Researcher: The target is the Regulator of ribonuclease activity B domain-containing protein from Jannaschia.

Target sequence: MTFDYAAQKAETERLWAEMSAAHDLPAEGRLDLHFFPDGADADATEFMGWLEDNGFEVEHYPADDDPEEGDDGRETIEAQTGVMPLSPATIHAEERRTTEAALRFGFRPDGWGFMGA

Starting antibody Fv, numbered sequentially along each chain (H: heavy, L: light): VH: QVQLVESGGGVVRPGRSLRLSCAASGFTVRSSEMNWVRQAPGKGLEWVAYIGNGGDTTYYRDSVKGRFTISRDDSKNTLYLQMNSLRTEDTAVYYCARANIRYYKEPNPVRWINVWGLGTTVTVSS VL: DIVMTQSPLSLSVTPGEPASISCRSSQSLVNPFGYNLLDWYLQKPGHSPQLLIYLASNRFSGVPDRFSGSGSGTEYTLKISRVEAEDVGVYYCMQTYQDPLTFGQGTKLEIK

This is the structural model for those sequences.
Amino acid sequence: MTFDYAAQKAETERLWAEMSAAHDLPAEGRLDLHFFPDGADADATEFMGWLEDNGFEVEHYPADDDPEEGDDGRETIEAQTGVMPLSPATIHAEERRTTEAALRFGFRPDGWGFMGA
Amino acid sequence: QVQLVESGGGVVRPGRSLRLSCAASGFTVRSSEMNWVRQAPGKGLEWVAYIGNGGDTTYYRDSVKGRFTISRDDSKNTLYLQMNSLRTEDTAVYYCARANIRYYKEPNPVRWINVWGLGTTVTVSS
Amino acid sequence: DIVMTQSPLSLSVTPGEPASISCRSSQSLVNPFGYNLLDWYLQKPGHSPQLLIYLASNRFSGVPDRFSGSGSGTEYTLKISRVEAEDVGVYYCMQTYQDPLTFGQGTKLEIK
């Protein structure tokens, strides 16, 4: 099944518009991107290797059989950029290239975030 | 270093006004959520007000709403608390405080206060 | 308003012993994305408060690893595994789930 990048872009634009209507967002910062496996065949080692090779700081959270309330215990990979301009366009550019890689290694995107101050 | 320094405290009679200032260094006040928290003599901490990053969103505890105004001056990197119609129960040490904000997946951020000022003392008495 | 209730209100501890402080909220502090919107502060004698733990369990930068936070929903705990003399002060929990932001009453920790 083909990933819907147009929907991802639209969601990023919508979310940014809602955030910026309520808050004075920073012009630049480190972008956090989150991923989870899309099945048992996910290759975390290869995906993390790609992320590291492409300039991301990477954190890996293994699956947890006894998660805290509100946490699904799912394996998660988090990738952080260097300081970059923050806008719908720049965020989606990072989403797109990391999602293309994630899908090759059996991962799916799980949103993005950044520190406000 | 991130630092907050309050000033403008003093002794005043009930019904009078004071303006507290909080000078910030090491970060930009405009881009942060800023708070006033007070502590009456021998008592615990009590949140008073905050101003959201971006400048227009303010919230106040009910007992000060309509009497206190939180504001900032971006050119001076300074937070203010204008306190009108002061009452004896407003007697406290007033702390300026910055919160970290994290945005993730949704428009409403989460926050935690991570920097506190030194405090300035307000005494309201006859 | 969310009422935050701390217990005990006072502790007297021999250095090297553990301490545990509980905080109960009048409603759940878990947001839709699973964050527990509860923070812990220490106010040392003569000082302004300082952050120890944010979002229930995250140790703030520079805080010794003998401090830990746990809990969810309406019940939260701050633990000090081995109390040191520098840990003396008043500990407060605070919720950021909804306005107005509210603190617990404080727990005074003293050394025996």

Modeller: Every structure here is computed, and every binding effect is a prediction rather than a measurement.

Researcher: What does H:Y103K do?

Modeller: H:Y103, in CDR-H3, lies against target M19, H23, L25, F114 and G116, and pairs backbones with F114. Lysine is expected to hurt badly, so the start remains the running best. The variant has no reliable pose; a flexible, charged chain probably suits this largely nonpolar patch poorly.

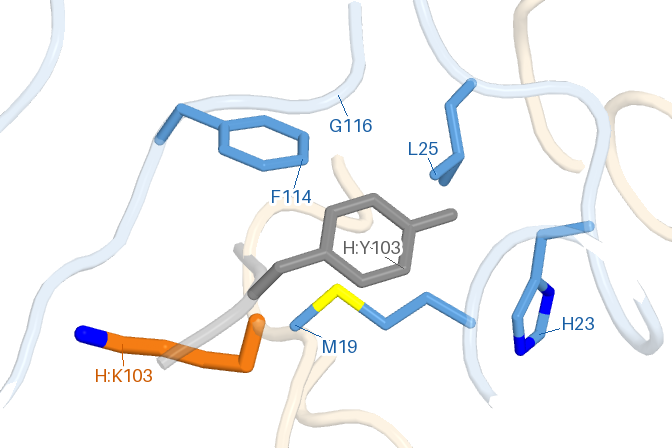
H:Y103K overlaid on the earlier pose near target M19, H23, L25 and F114, with the old side chain gray, the new orange and target residues blue. Each close-up shows one of several predicted models, with close polar atoms joined by dashes; the text counts only contacts that most of the models share.

Researcher: And H:Y104N, next door?

Modeller: This tyrosine rests on target H34 and W112, hydrogen-bonding to H34 and the D110 backbone. The edit is expected to hurt greatly and is dropped. The binder's placement becomes uncertain, and asparagine is plausibly too short to replace the ring.

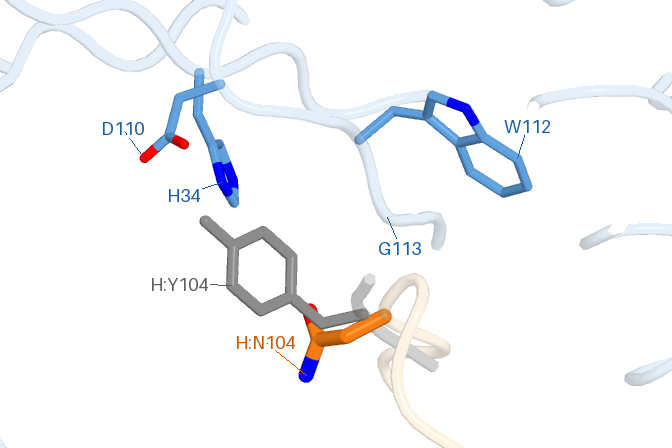
H:Y104N beside target H34, D110, W112 and G113.

Researcher: What about H:Y103F/H:Y104N together?

Modeller: These replace the rings facing target M19 and H34, respectively. The pair is expected to hurt and is set aside. H:F103 keeps most of the tyrosine's contacts, trading target G116 for P26, but H:N104 only grazes the surface and H:I101 loses its backbone bond to G116. The contacts don't explain why this costs less than H:Y104N alone.

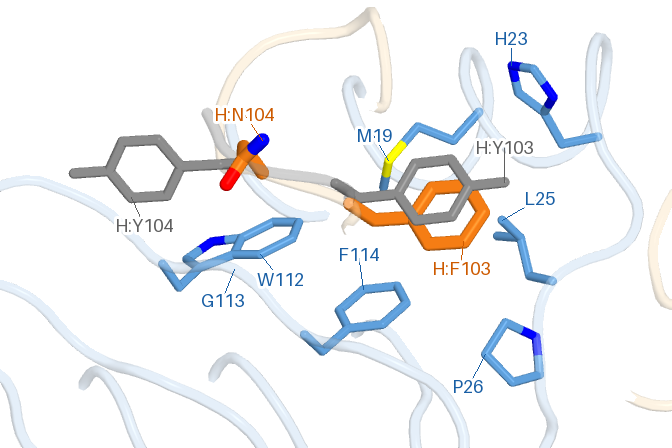
H:Y103F/H:Y104N among target M19, H23, L25, P26, W112 and F114.

Researcher: How does H:S31F fare?

Modeller: This CDR-H1 serine just brushes target A117. Phenylalanine is expected to hurt, so serine stays. The ring may be too bulky here, though without a dependable pose that is a guess.

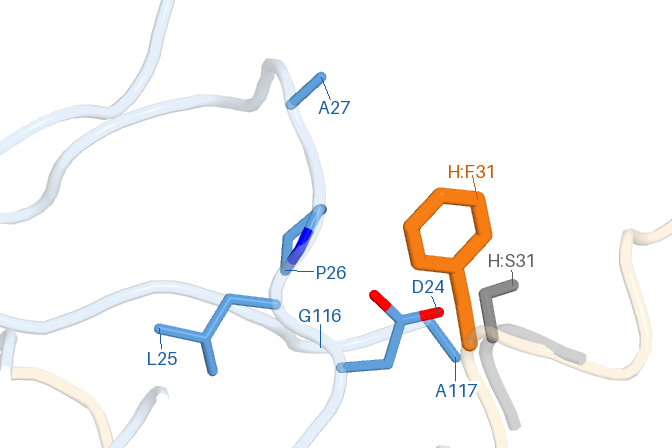
H:S31F overlaid on the earlier pose near target D24, L25, P26 and A117.

Researcher: Back in CDR-H3, what happens with H:R102Y?

Modeller: The arginine forms a salt bridge with target D32 and leans on M115. Tyrosine is expected to help a great deal, and this becomes the running best. It hydrogen-bonds to D32 and lies against D32, G113, F114 and M115. The ring likely covers more of the target strand while its hydroxyl still gives the aspartate a partner.

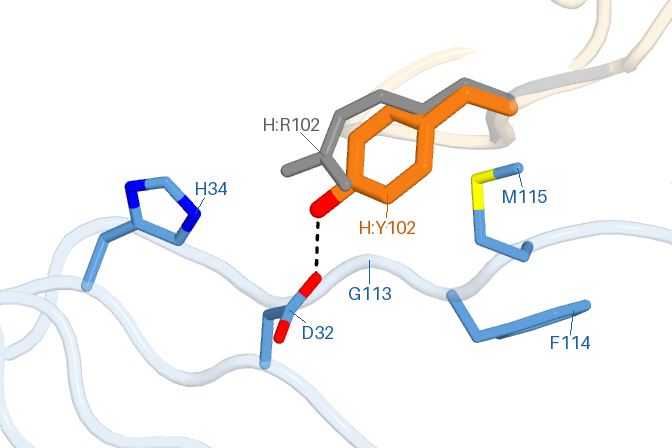
H:R102Y with target D32, H34, G113, F114 and M115.

Researcher: On that background, what does H:P107S do?

Modeller: The CDR-H3 proline touches target helix residues L15 and E18, and its backbone hydrogen-bonds to H23. Predicted binding is about unchanged, and proline stays. Serine keeps only the E18 contact, suggesting that the others contribute little.

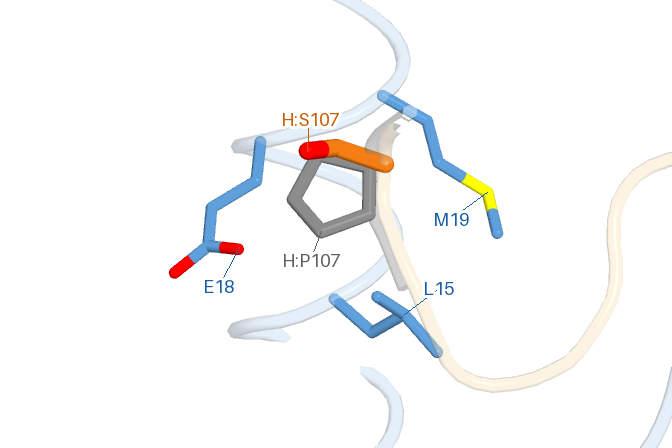
H:P107S beside target L15, E18 and M19.

Researcher: What comes of H:Y104Q/H:W112V?

Modeller: H:Y104 sits on target H34 and W112, while the binder's own H:W112, also in CDR-H3, meets target M115. This step is expected to hurt severely and is not kept. No trustworthy pose emerges. Losing both aromatic surfaces is a likely cause, but their shares can't be separated.

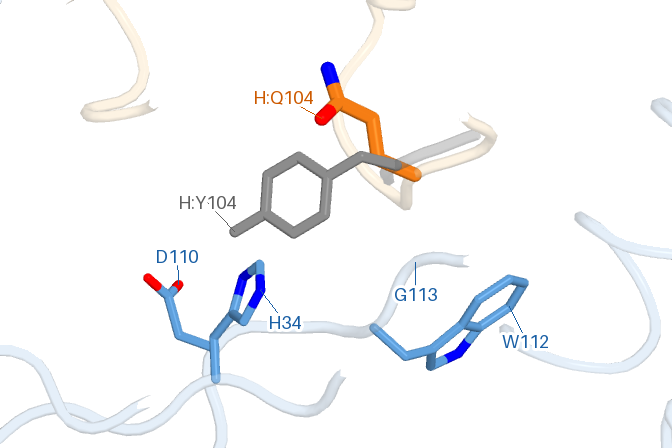
H:Y104Q near target H34, D110, W112 and G113.

Researcher: And H:S32T/H:Y104R?

Modeller: H:S32, in CDR-H1, skims target A117; H:Y104 contacts H34, W112 and the D110 backbone. Together the edits are expected to hurt, leaving the running best unchanged. Arginine keeps H34 and the backbone bond and adds a salt bridge to D110, but loses target W112. H:T32 makes no lasting contact, and H:P107 loses its bond to H23. The added charge pair apparently doesn't offset the other changes.

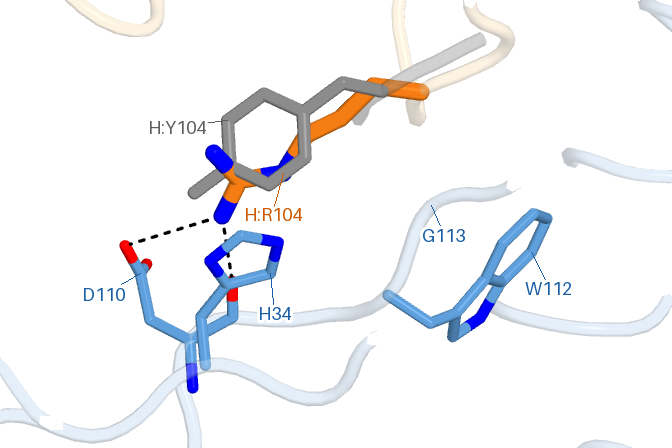
H:Y104R near target H34, D110, W112 and G113.

Researcher: What about H:N100V/H:Y104S?

Modeller: H:N100, in CDR-H3, rests on target M115, and H:Y104 covers H34 and W112. This combination is expected to hurt, so neither edit carries forward. Valine still meets M115, but serine hardly reaches the target, and H:P107 loses its E18 and H23 contacts. The missing ring may matter, though valine could contribute too.

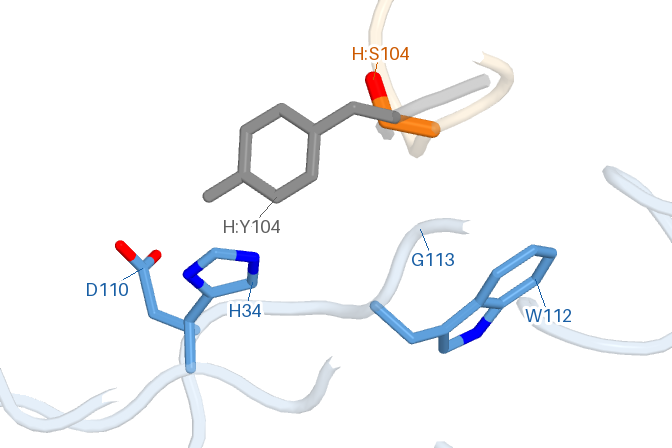
H:Y104S near target H34, D110, W112 and G113.

Researcher: How does H:Y103M/H:P109Q compare?

Modeller: H:Y103 occupies the patch around target M19, L25 and F114, and H:P109, further along CDR-H3, touches H23. The step is expected to hurt heavily and is discarded. Yet methionine keeps all the tyrosine's contacts except G116, glutamine adds a hydrogen bond to H23, and H:Y104 gains one to D110. The contacts don't explain the drop; losing the ring's shape or proline's rigidity might.

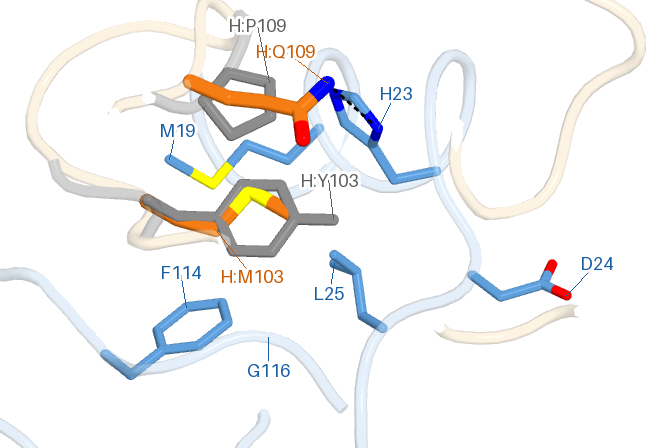
H:Y103M/H:P109Q among target M19, H23, L25, F114 and G116.

Researcher: What does H:I101L change?

Modeller: This CDR-H3 isoleucine makes a backbone-to-backbone hydrogen bond with target G116. Leucine is expected to help, and it joins the running best. The bond is the same afterward, so the contacts offer no reason. Leucine branches farther from the backbone, which may let the loop settle more comfortably.

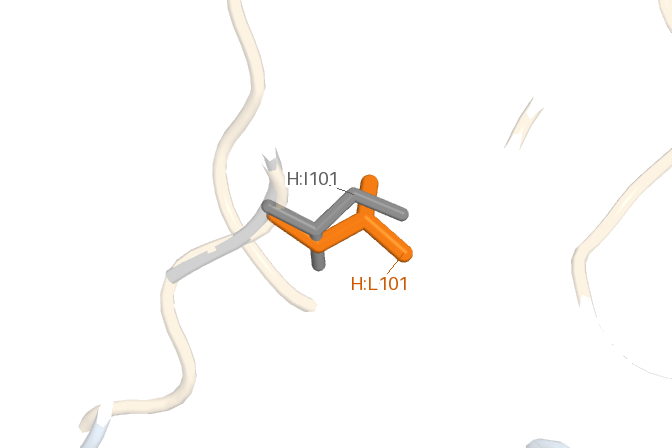
H:I101L, with no target residue close enough to be drawn.

Researcher: And H:Y102M?

Modeller: The tyrosine hydrogen-bonds to target D32 and spans G113, F114 and M115. Methionine is expected to hurt sharply, so tyrosine stays. Only the M115 contact survives, and H:P107 loses its bond to H23. Taken with arginine's showing, this suggests the site prefers a flat ring with a polar tip to a flexible chain.

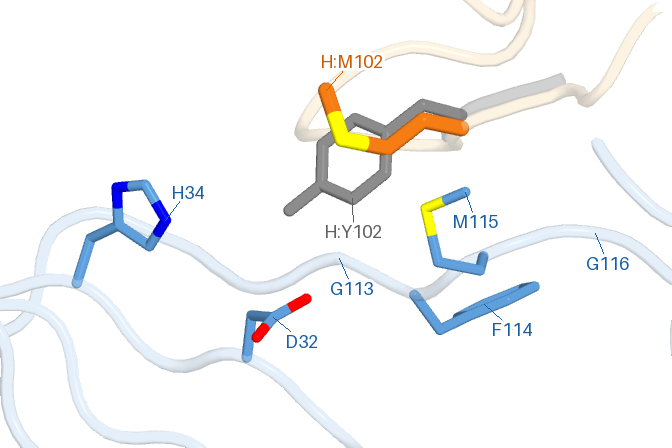
H:Y102M with target D32, G113, F114 and M115.

Researcher: What happens with H:G52E/H:N100Q?

Modeller: H:G52, in CDR-H2, has no consistent target contact, and H:N100 lies on M115. The pair is expected to help, and both enter the running best. Glutamine keeps M115 and hydrogen-bonds to the G116 backbone, while glutamate just grazes A22 and H23. Elsewhere, H:Y103 gains a hydrogen bond to H23 and framework residue L:S72 meets target E68, but H:K105 loses its bond to the D110 backbone and H:P107 its bond to H23. Glutamine's extra reach may matter, though neither edit is isolated.

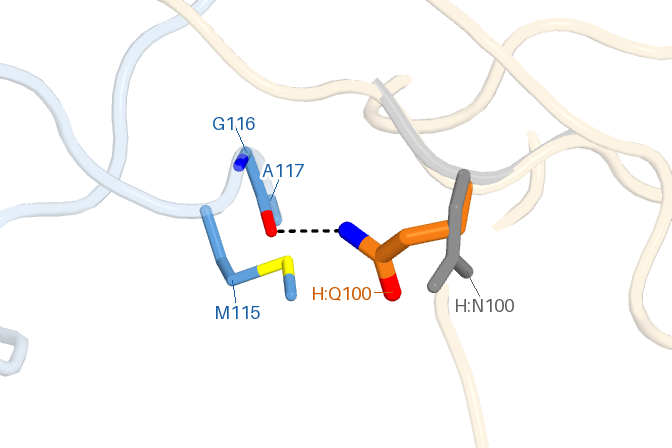
H:N100Q beside target M115, G116 and A117.

Researcher: How does H:Y104N behave in this setting?

Modeller: The tyrosine again rests on target H34 and W112, bonding to H34 and the D110 backbone. Asparagine is expected to hurt and is not adopted. It makes only glancing contact with target M19, W112 and G113, and the hydrogen bond to H23 passes from H:Y103 to H:N53. As before, it seems too small for the site.

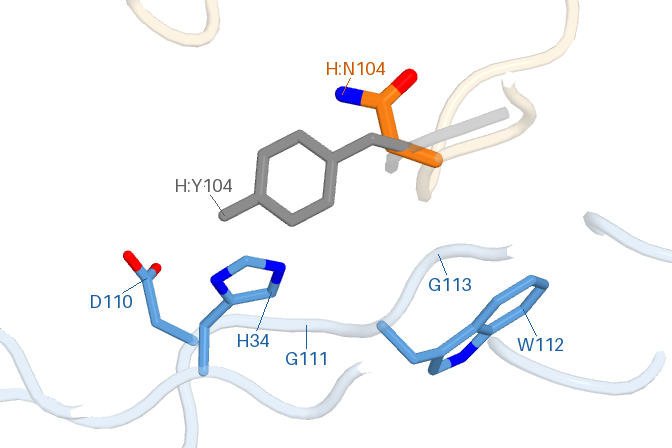
H:Y104N near target H34, D110, G111, W112 and G113.

Researcher: What about H:G54E/H:L101V?

Modeller: H:G54, in CDR-H2, lightly touches target D24, and H:L101 pairs backbones with G116. These edits are expected to hurt; the running best stands. Valine keeps the backbone bond, but glutamate presses its negative charge against D24. H:N53 loses its bond to the D24 backbone, H:Y103 its bond to H23, and H:K105 its packing against D110. Charge repulsion is plausible, as is a cost from valine branching near the backbone.

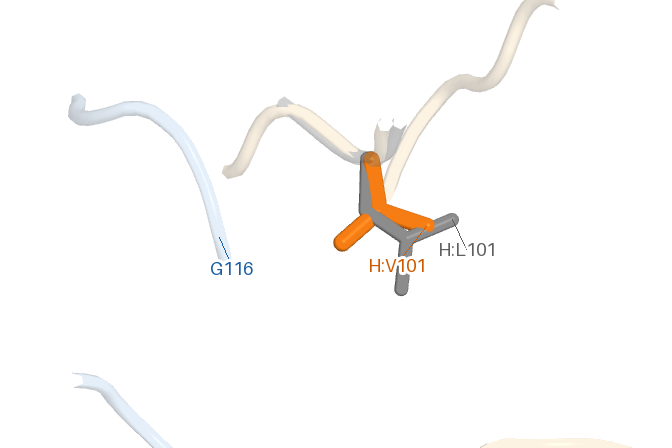
H:L101V beside target G116.

Researcher: And H:N53R?

Modeller: This CDR-H2 asparagine nestles against target H23 and D24 and hydrogen-bonds to the D24 backbone. Arginine is expected to hurt, so asparagine remains. The new side chain scarcely meets H23, H:R30 loses its salt bridge to D24, and H:Y103 its bond to H23. Despite its complementary charge, arginine is probably too long to fit.

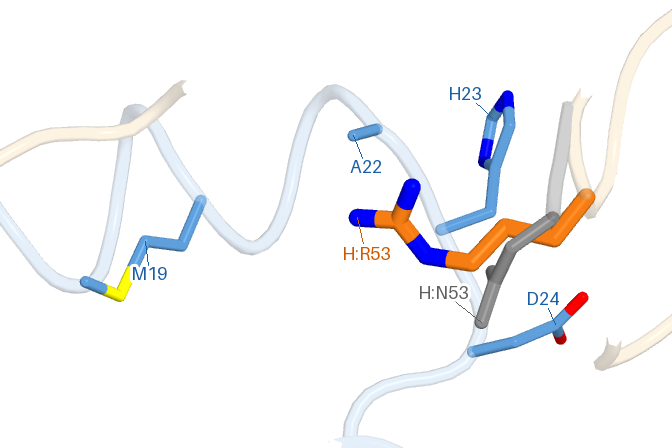
H:N53R near target M19, A22, H23 and D24.

Researcher: Which design is best overall?

Modeller: The one carrying H:G52E/H:N100Q/H:I101L/H:R102Y. It is predicted to bind far better than the start, with a confidently modelled interface.

Its sequence: VH: QVQLVESGGGVVRPGRSLRLSCAASGFTVRSSEMNWVRQAPGKGLEWVAYIENGGDTTYYRDSVKGRFTISRDDSKNTLYLQMNSLRTEDTAVYYCARAQLYYYKEPNPVRWINVWGLGTTVTVSS VL: DIVMTQSPLSLSVTPGEPASISCRSSQSLVNPFGYNLLDWYLQKPGHSPQLLIYLASNRFSGVPDRFSGSGSGTEYTLKISRVEAEDVGVYYCMQTYQDPLTFGQGTKLEIK

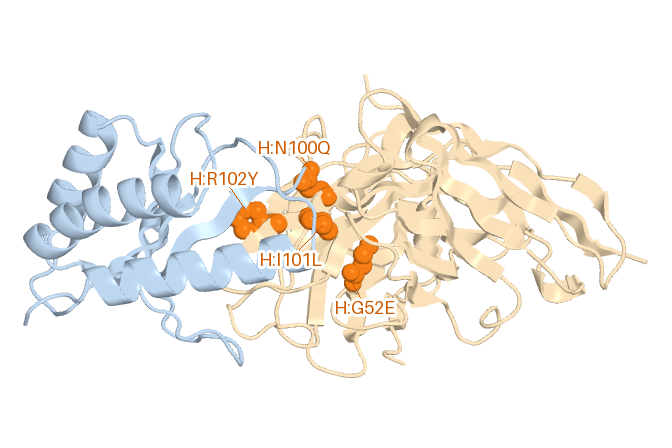
The whole final complex, with the target pale blue, the binder pale orange and side chains that differ from the start as orange spheres.

Researcher: What does this target want from a binder?

Modeller: The predictions favor a CDR-H3 that pairs backbones with target W112, F114 and G116 through H:K105, H:Y103 and H:L101, and presents a run of tyrosines. H:Y102 covers target G113 to M115 and bonds to D32, H:Y103 fills the patch by M19, H23 and L25, and H:Y104 lies on H34 and W112. Leucine is preferred to isoleucine at H:101, and H:E52 with H:Q100 is favored as a pair.

Around that core, the modelled interface keeps salt bridges from H:K105 to target D110 and from H:R30 to D24, a compact polar H:N53, and H:W112 against M115. H:107 tolerates serine. The predictions argue against swapping the tyrosines for small or flexible side chains, and against bulk at H:31 or H:53. Less certainly, since the evidence is a paired edit, they discourage an acidic residue beside target D24.